# Minibinder mutations against a bacterial HIT domain-containing protein

Target, a bacterial HIT domain-containing protein: MANNLWAPWRMQFIEDTRGKEKEEGCVFCHLLQEPGNDRDKLILWRGQRTLVVMNKYPYTNGHLLVMPLRHVGELHLLTRDEQADMVHAMGEAIQILRETLKTEGINCGLNLGKPAGAGVLGHVHIHIVPRWVGDTNFLPIISDTRTLPEYLQTTYDRLVANFQKLTL

Starting binder: QSFAEKIFEFLFEKRRKYVEENYSDPADFMFDGKGNARFRKRMRKALRKFLKENGESDEEEIEEIVDDAEDEFLV

Here is the predicted structure of the unmutated complex.
Amino acid sequence: MANNLWAPWRMQFIEDTRGKEKEEGCVFCHLLQEPGNDRDKLILWRGQRTLVVMNKYPYTNGHLLVMPLRHVGELHLLTRDEQADMVHAMGEAIQILRETLKTEGINCGLNLGKPAGAGVLGHVHIHIVPRWVGDTNFLPIISDTRTLPEYLQTTYDRLVANFQKLTL
Amino acid sequence: QSFAEKIFEFLFEKRRKYVEENYSDPADFMFDGKGNARFRKRMRKALRKFLKENGESDEEEIEEIVDDAEDEFLV
């Protein structure tokens, strides 16, 4: 396969097949296909236009993702209401993280496009990453007695009640 | 433990080790597009090997699993 060779005429094909948005295979859209089961899906909040979910493969404890419900890959294609809801959800999520997990800092950002590090190109999402002094090894090596899913569920349970209080 | 869970635990440990070896900080990796591209290449290679060692022989199916895992794991 020559698709991984740099060639200007082939770059368009690679972008069309690897970076191309596909709603049917979108990991985020999949979370929304059936109602219920939010705890297993790690969905903390379902707003009118936005979703807040815990990342299943976090870099730090409480790593959250904020995204529109609609499958949209670019910020300028969001409606003004969607943009406002996303920023609002982000602000509320940050405060809940501070109160519940006692975070000492927060990194927030988006990666747009594969060269920036984005893995899901067709569904825009904001990363919210809690930080503590010395947190380079805060996620313990998964032990014989606790798996990553169990660790995530414990954090989910600490956060979800505060998210359920949100209006909008 | 399902096979999908084994795959993601394998990848999680690979990413953790890669970040620990090459960055002082997980956030530096998350927003480093060059580092992400290098890790994705390493991850895909490692996962193909893992799948073959665990009985997958269909090259098209292997690539589908690798693509799906990349999309889910590295959002």

All structures and binding outcomes here were computed, not measured.

## Polar contacts and the first helix

Trial 1 considered R15L, which was predicted to worsen binding. Binder Arg15, in helix 1, had hydrogen-bonded to target Tyr59 and the backbone of Tyr57 and Pro58. Leucine packed against target Phe138 in a shifted pose, apparently a poor substitute for those bonds. The starting design remained the template, the best so far.

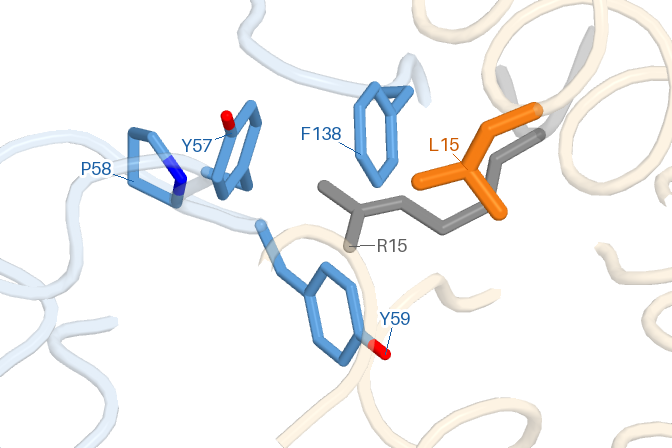
R15L beside Tyr57, Pro58, Tyr59 and Phe138, with the old side chain gray, the new orange and target residues blue. In every panel, a dashed line is a polar contact in that particular model; the text goes by what most predictions agree on, which may be fewer bonds.

Upon R40W+D67I in trial 2, the modelled complex formed less readily. Binder Arg40 had hydrogen-bonded to the target's Gly117 backbone, and binder Asp67 had formed a salt bridge with target Arg18. Neither hydrophobic replacement found a lasting partner.

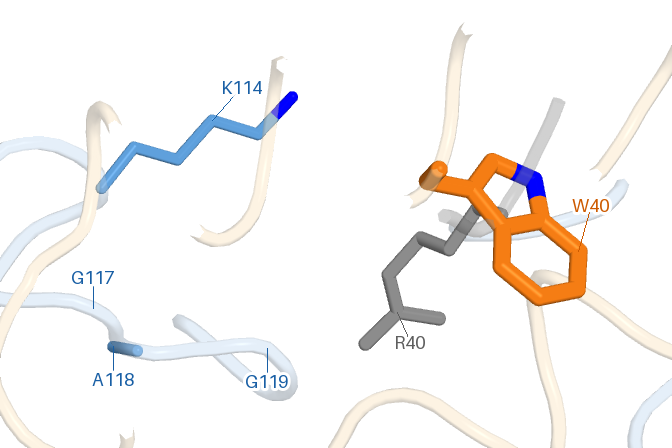
R40W near target Lys114 and Gly117.

With E9F+F31H+G33Y+D67E in trial 3, recognition was expected to deteriorate sharply. No reliable pose emerged, leaving the cause uncertain. Binder Phe31 had rested on target Gly109 and Asn111, and tyrosine replacing Gly33 may have crowded target Pro115 through Gly117.

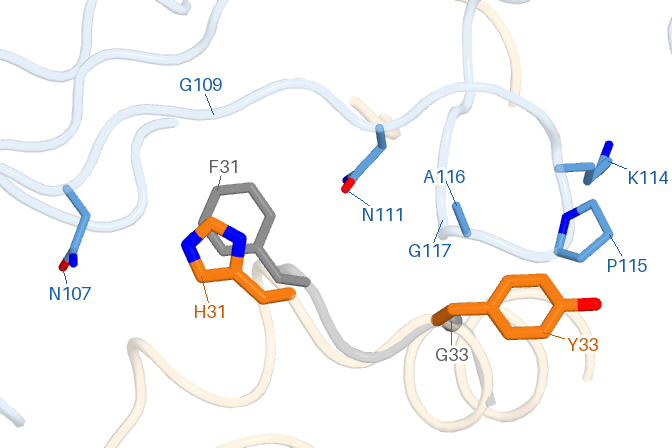
F31H+G33Y laid onto the template's pose, near target Gly109, Asn111 and Pro115.

Trial 4 considered E9A, which improved predicted binding. Binder Glu9 had lacked a steady partner, whereas alanine met target Thr145 as the pose shifted. A small, uncharged side chain may have let helix 1 settle closer. This variant became the template.

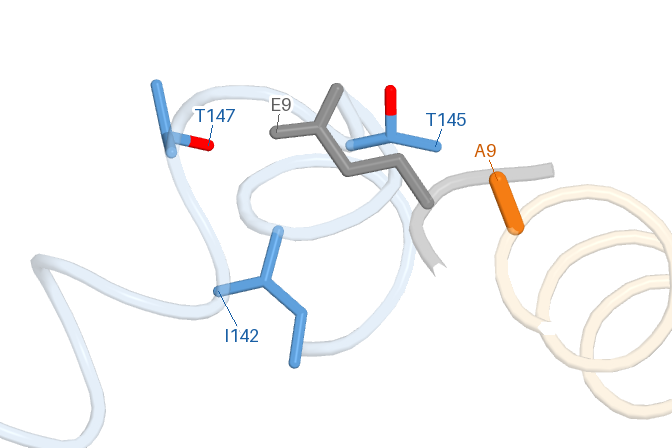
E9A near target Ile142, Thr145 and Thr147.

## The acidic residues of helix 4

Upon R40W+E64Q in trial 5, the modelled complex formed far less readily. Tryptophan again gave up the bond to target Gly117, and neutral glutamine lost binder Glu64's salt bridge with target Arg10. The pose moved, and binder Val75 lost its backbone bond to target Gly119.

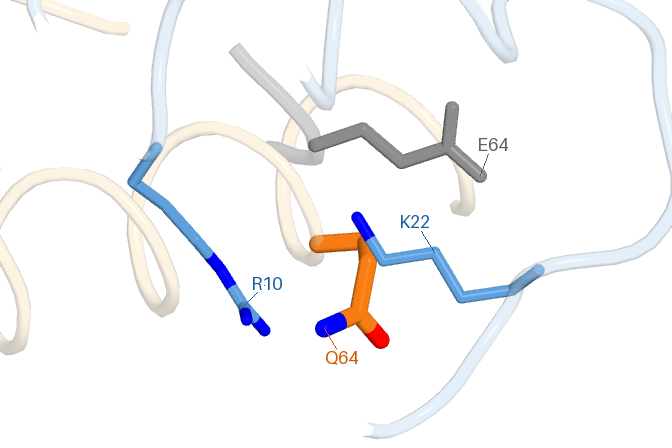
E64Q near target Arg10 and Lys22.

With F12Y+F31A+E64D+E72A in trial 6, predicted recognition deteriorated greatly. The mutations altered two aromatic contacts, including binder Phe12's with target Tyr57, Ile142 and Leu148, and the acidic partners of target Arg10 and Lys56. The binder could not be placed reliably, and no mutation could be singled out.

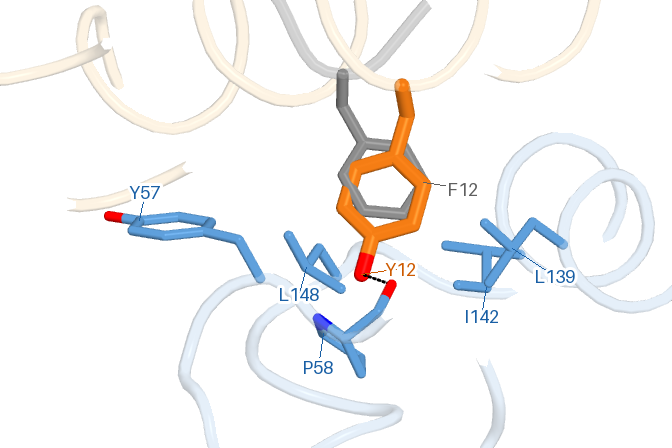
F12Y near target Tyr57, Ile142 and Leu148.

Trial 7 considered E72Y, which worsened computed binding. Binder Glu72 had paired with target Lys56 and lain against Tyr57; tyrosine touched target Val27 instead. Nonpolar contact apparently did not repay the lost salt bridge.

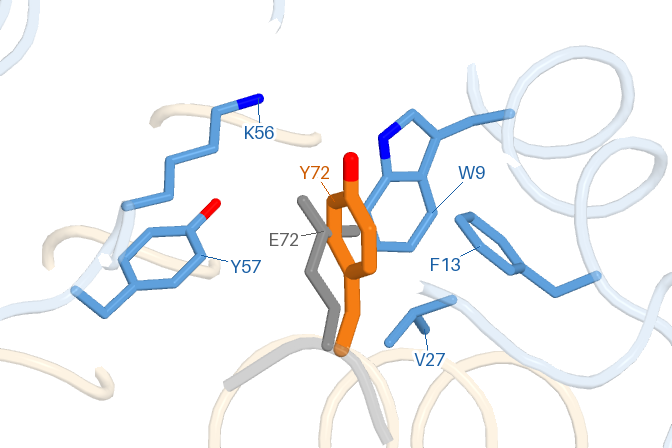
E72Y near target Val27, Lys56 and Tyr57.

## Around target Arg131 and Lys56

Upon R16V+D25S in trial 8, the modelled complex formed more readily. Valine kept the contact with target Leu139. In the binder's loop, serine replaced a salt bridge to target Arg131 with a hydrogen bond, and binder Ala27 also met that arginine. Smaller side chains may have eased the fit, though neither mutation was tested alone. Both entered the template.

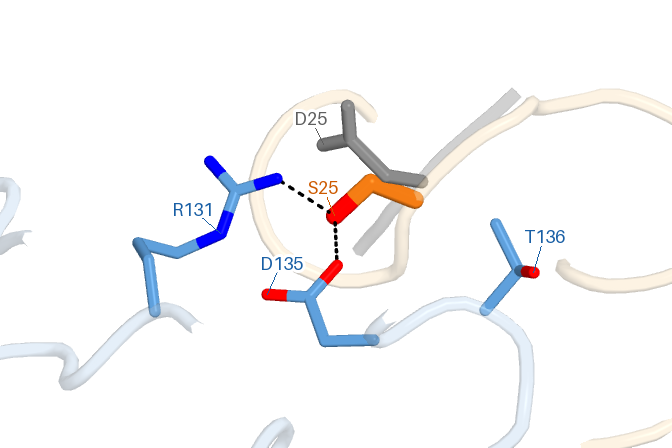
D25S near target Arg131, Asp135 and Thr136.

With E72Y made on this template in trial 9, recognition was again predicted to deteriorate. The salt bridge to target Lys56 gave way to contact with Val27, and added packing on target Thr145 and Asn111 did not compensate.

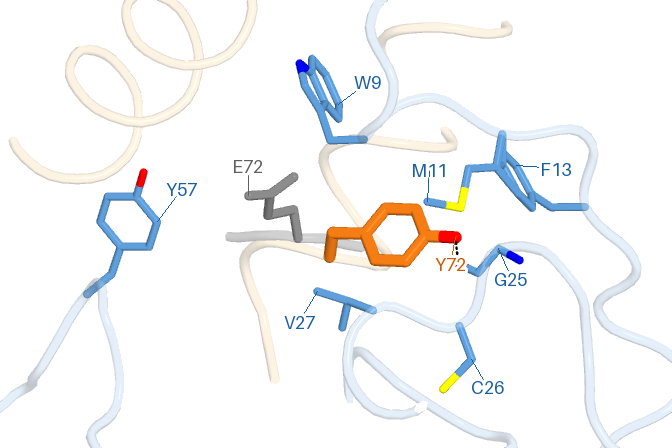
E72Y near target Phe13, Val27 and Tyr57.

Trial 10 considered S25W+E56Y, which weakened predicted binding. Tryptophan lay against target Arg131 without serine's hydrogen bond, and binder Pro26 moved from target Tyr59 to Thr136. Binder position 56 made no stable contact either way, making position 25 the likelier cause.

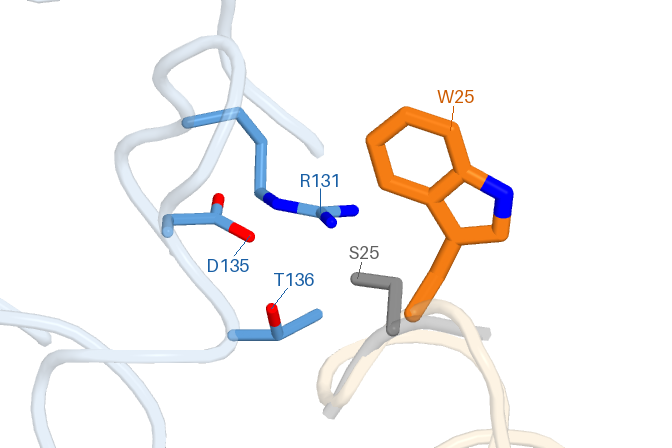
S25W near target Arg131 and Thr136.

## The Tyr57 patch and the target's glycine-rich loop

Upon F12V+N36S+E70S+L74V in trial 11, the modelled complex formed far less readily. Binder Phe12 had contacted target Tyr57 and Leu148, Asn36 had touched target Gly117, and Glu70 had paired with target Lys114. Shorter replacements might not reach these partners, but no dependable pose showed this.

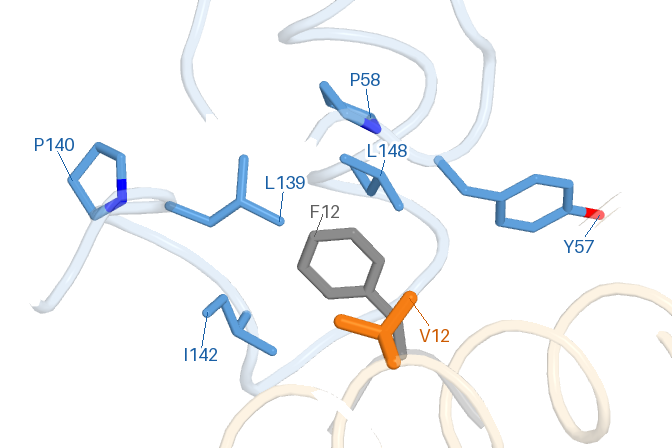
F12V near target Tyr57 and Leu148.

With F12L+R40L+E70D+L74E in trial 12, predicted recognition deteriorated severely. The pose was again unresolved. A leucine side chain cannot reproduce binder Arg40's hydrogen bonds to the backbone of target Gly117 and Ala118, though any of the mutations may have contributed.

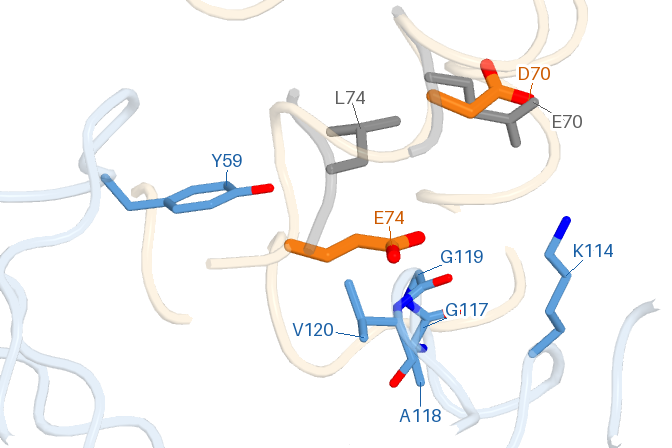
L74E+E70D laid onto the template's pose, near target Tyr59, Lys114 and Val120.

## The helical faces

Trial 13 considered V16M+V19I+A37Q+D68Y, which improved computed binding. Methionine extended the contact with target Leu139 to Pro140 and Ser143. The other positions had lacked steady partners: isoleucine now met target Tyr59 and Leu139, glutamine target Lys114 and Pro115, and tyrosine target Phe13 and Ile14. The larger side chains plausibly filled unused space together, and all were carried into the template.

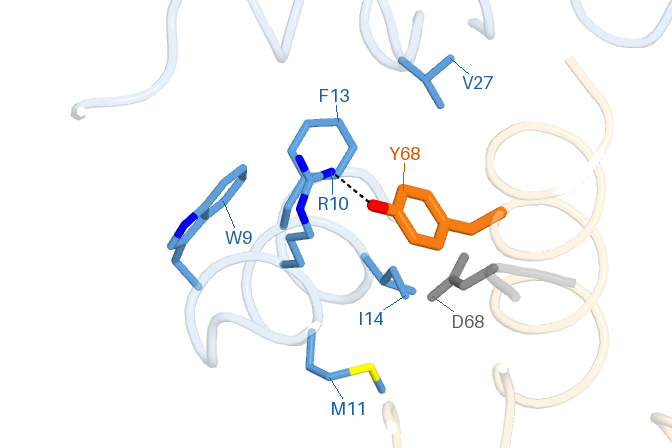
D68Y near target Phe13 and Ile14.

Upon F8M in trial 14, the modelled complex formed less readily. Methionine retained binder Phe8's contact with target Tyr57 and added Trp9, so the contacts did not explain the decline. A rigid ring may suit this site better.

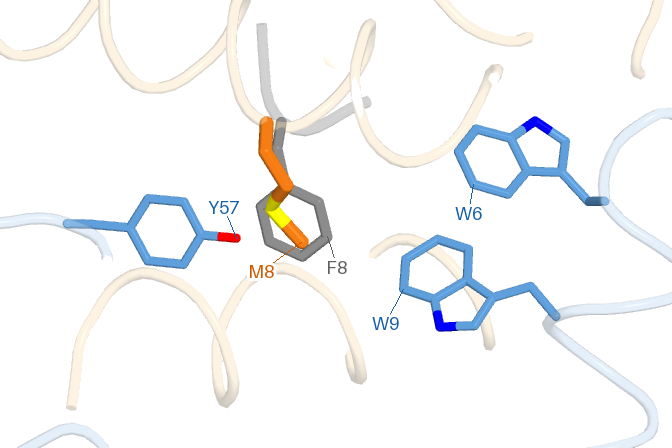
F8M near target Trp6, Trp9 and Tyr57.

With F12M in trial 15, recognition was expected to continue essentially unaltered. Methionine held target Tyr57, Ser143 and Thr145 but lost Leu148. Elsewhere, the binder gained contact with target Trp6, while its Glu72 left target Tyr57. The template kept Phe12.

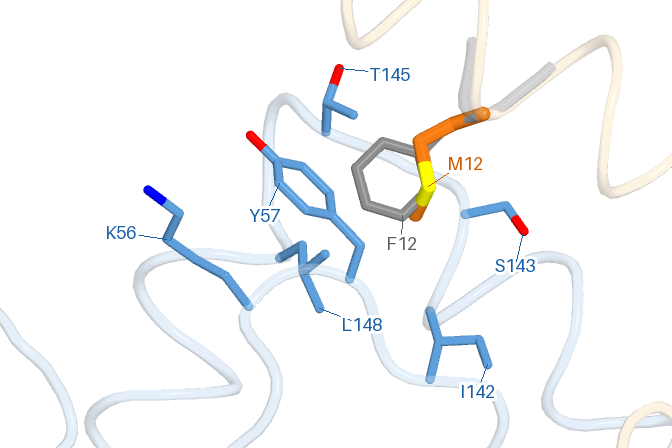
F12M near target Tyr57, Ser143, Thr145 and Leu148.

Trial 16 considered G33N+E64M+Y68H+E72L, which greatly worsened predicted binding. Binder Glu64 and Glu72 had formed salt bridges, the former with target Arg18 and the latter with Arg10 and Lys56; their replacements touched target Ile14 and Val27 in a shifted pose. Histidine kept target Phe13 but lost Ile14. The lost charge pairing probably outweighed asparagine's new hydrogen bond to the target's Pro115 backbone.

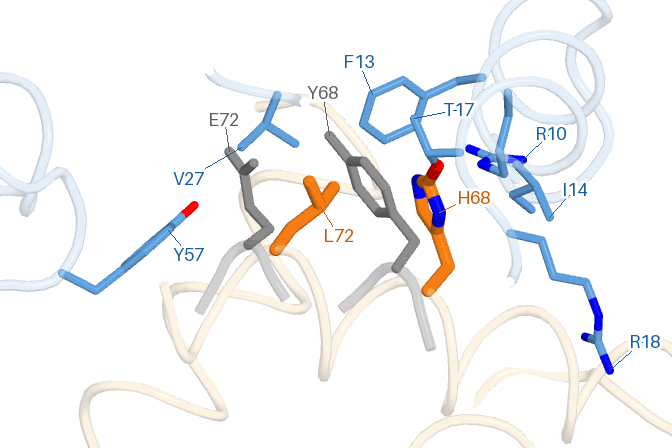
E72L+Y68H near target Arg10, Phe13, Ile14 and Val27.

Upon S24A+E72Y in trial 17, the modelled complex formed far less readily. Binder position 24 lost its backbone hydrogen bond to target Thr136. Tyrosine packed broadly, including against target Asp16, Thr17 and Val27, but surrendered the salt bridges to Arg10 and Lys56 and the hydrogen bond to Tyr57. Charge again seemed more valuable than bulk.

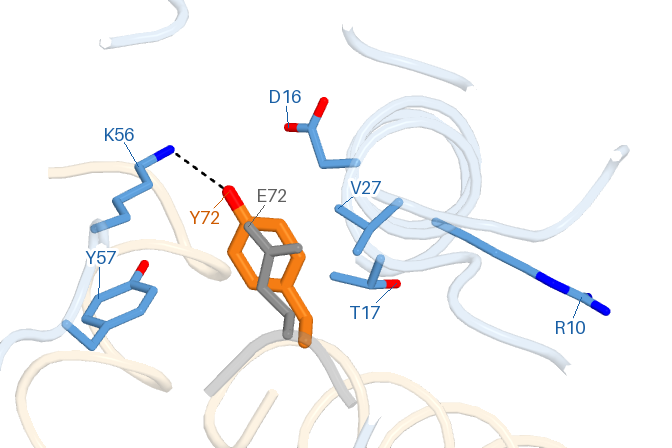
E72Y near target Arg10, Val27, Lys56 and Tyr57.

With F12D+E60Y in trial 18, predicted recognition deteriorated sharply. Aspartate only grazed target Leu148, abandoning binder Phe12's other contacts, while binder position 60 had no steady partner before or after. A short, charged side chain at a largely nonpolar site was the probable cause.

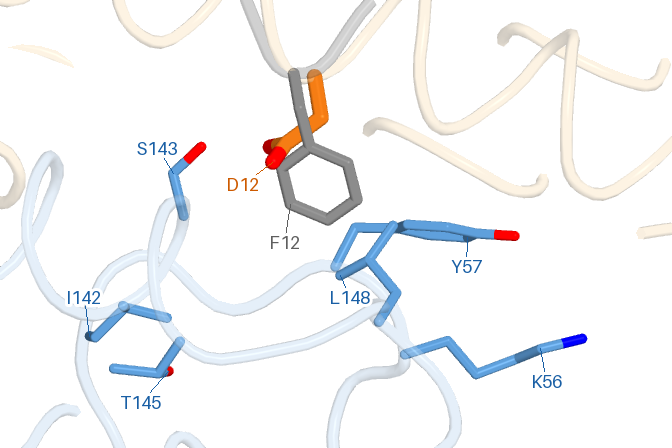
F12D near target Tyr57, Thr145 and Leu148.

## The whole interface

The best design came from trial 13, carried E9A+R16M+V19I+D25S+A37Q+D68Y relative to the start, and was predicted to bind far better.

Final binder: QSFAEKIFAFLFEKRMKYIEENYSSPADFMFDGKGNQRFRKRMRKALRKFLKENGESDEEEIEEIVDYAEDEFLV

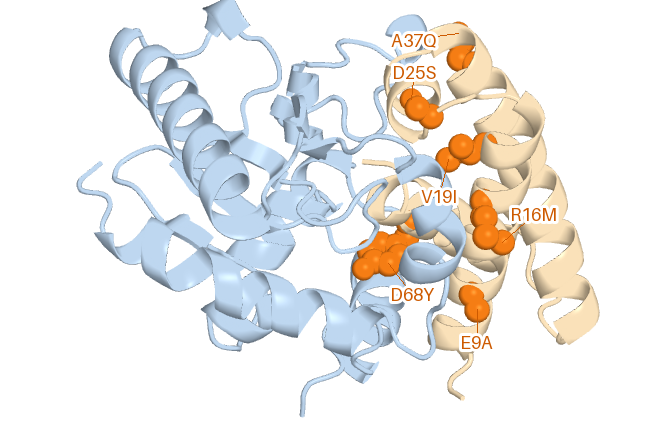
The final complex, with the target pale blue, the binder pale orange and side chains differing from the start as orange spheres.

Along binder helix 1, the predictions favored phenylalanine at position 8, alanine at 9, a large nonpolar residue at 12 (phenylalanine or methionine), and arginine at 15 to bond with the backbone of target Tyr57 and Pro58. In helix 4 they favored glutamate at 72, facing target Arg10 and Lys56.

Evidence from combined mutations also favored binder Ser25 beside target Arg131, Arg40 at the glycine-rich loop, acidic Glu64, and the added packing of Met16, Ile19, Gln37 and Tyr68. Binder Met30 and Val75 supplied nonpolar packing and backbone hydrogen bonds but were never varied.

The predictions disfavored trading established salt bridges or hydrogen bonds for hydrophobic bulk and, probably, placing charge at position 12. Added bulk fared best where it reached unused target surface while sparing those polar anchors.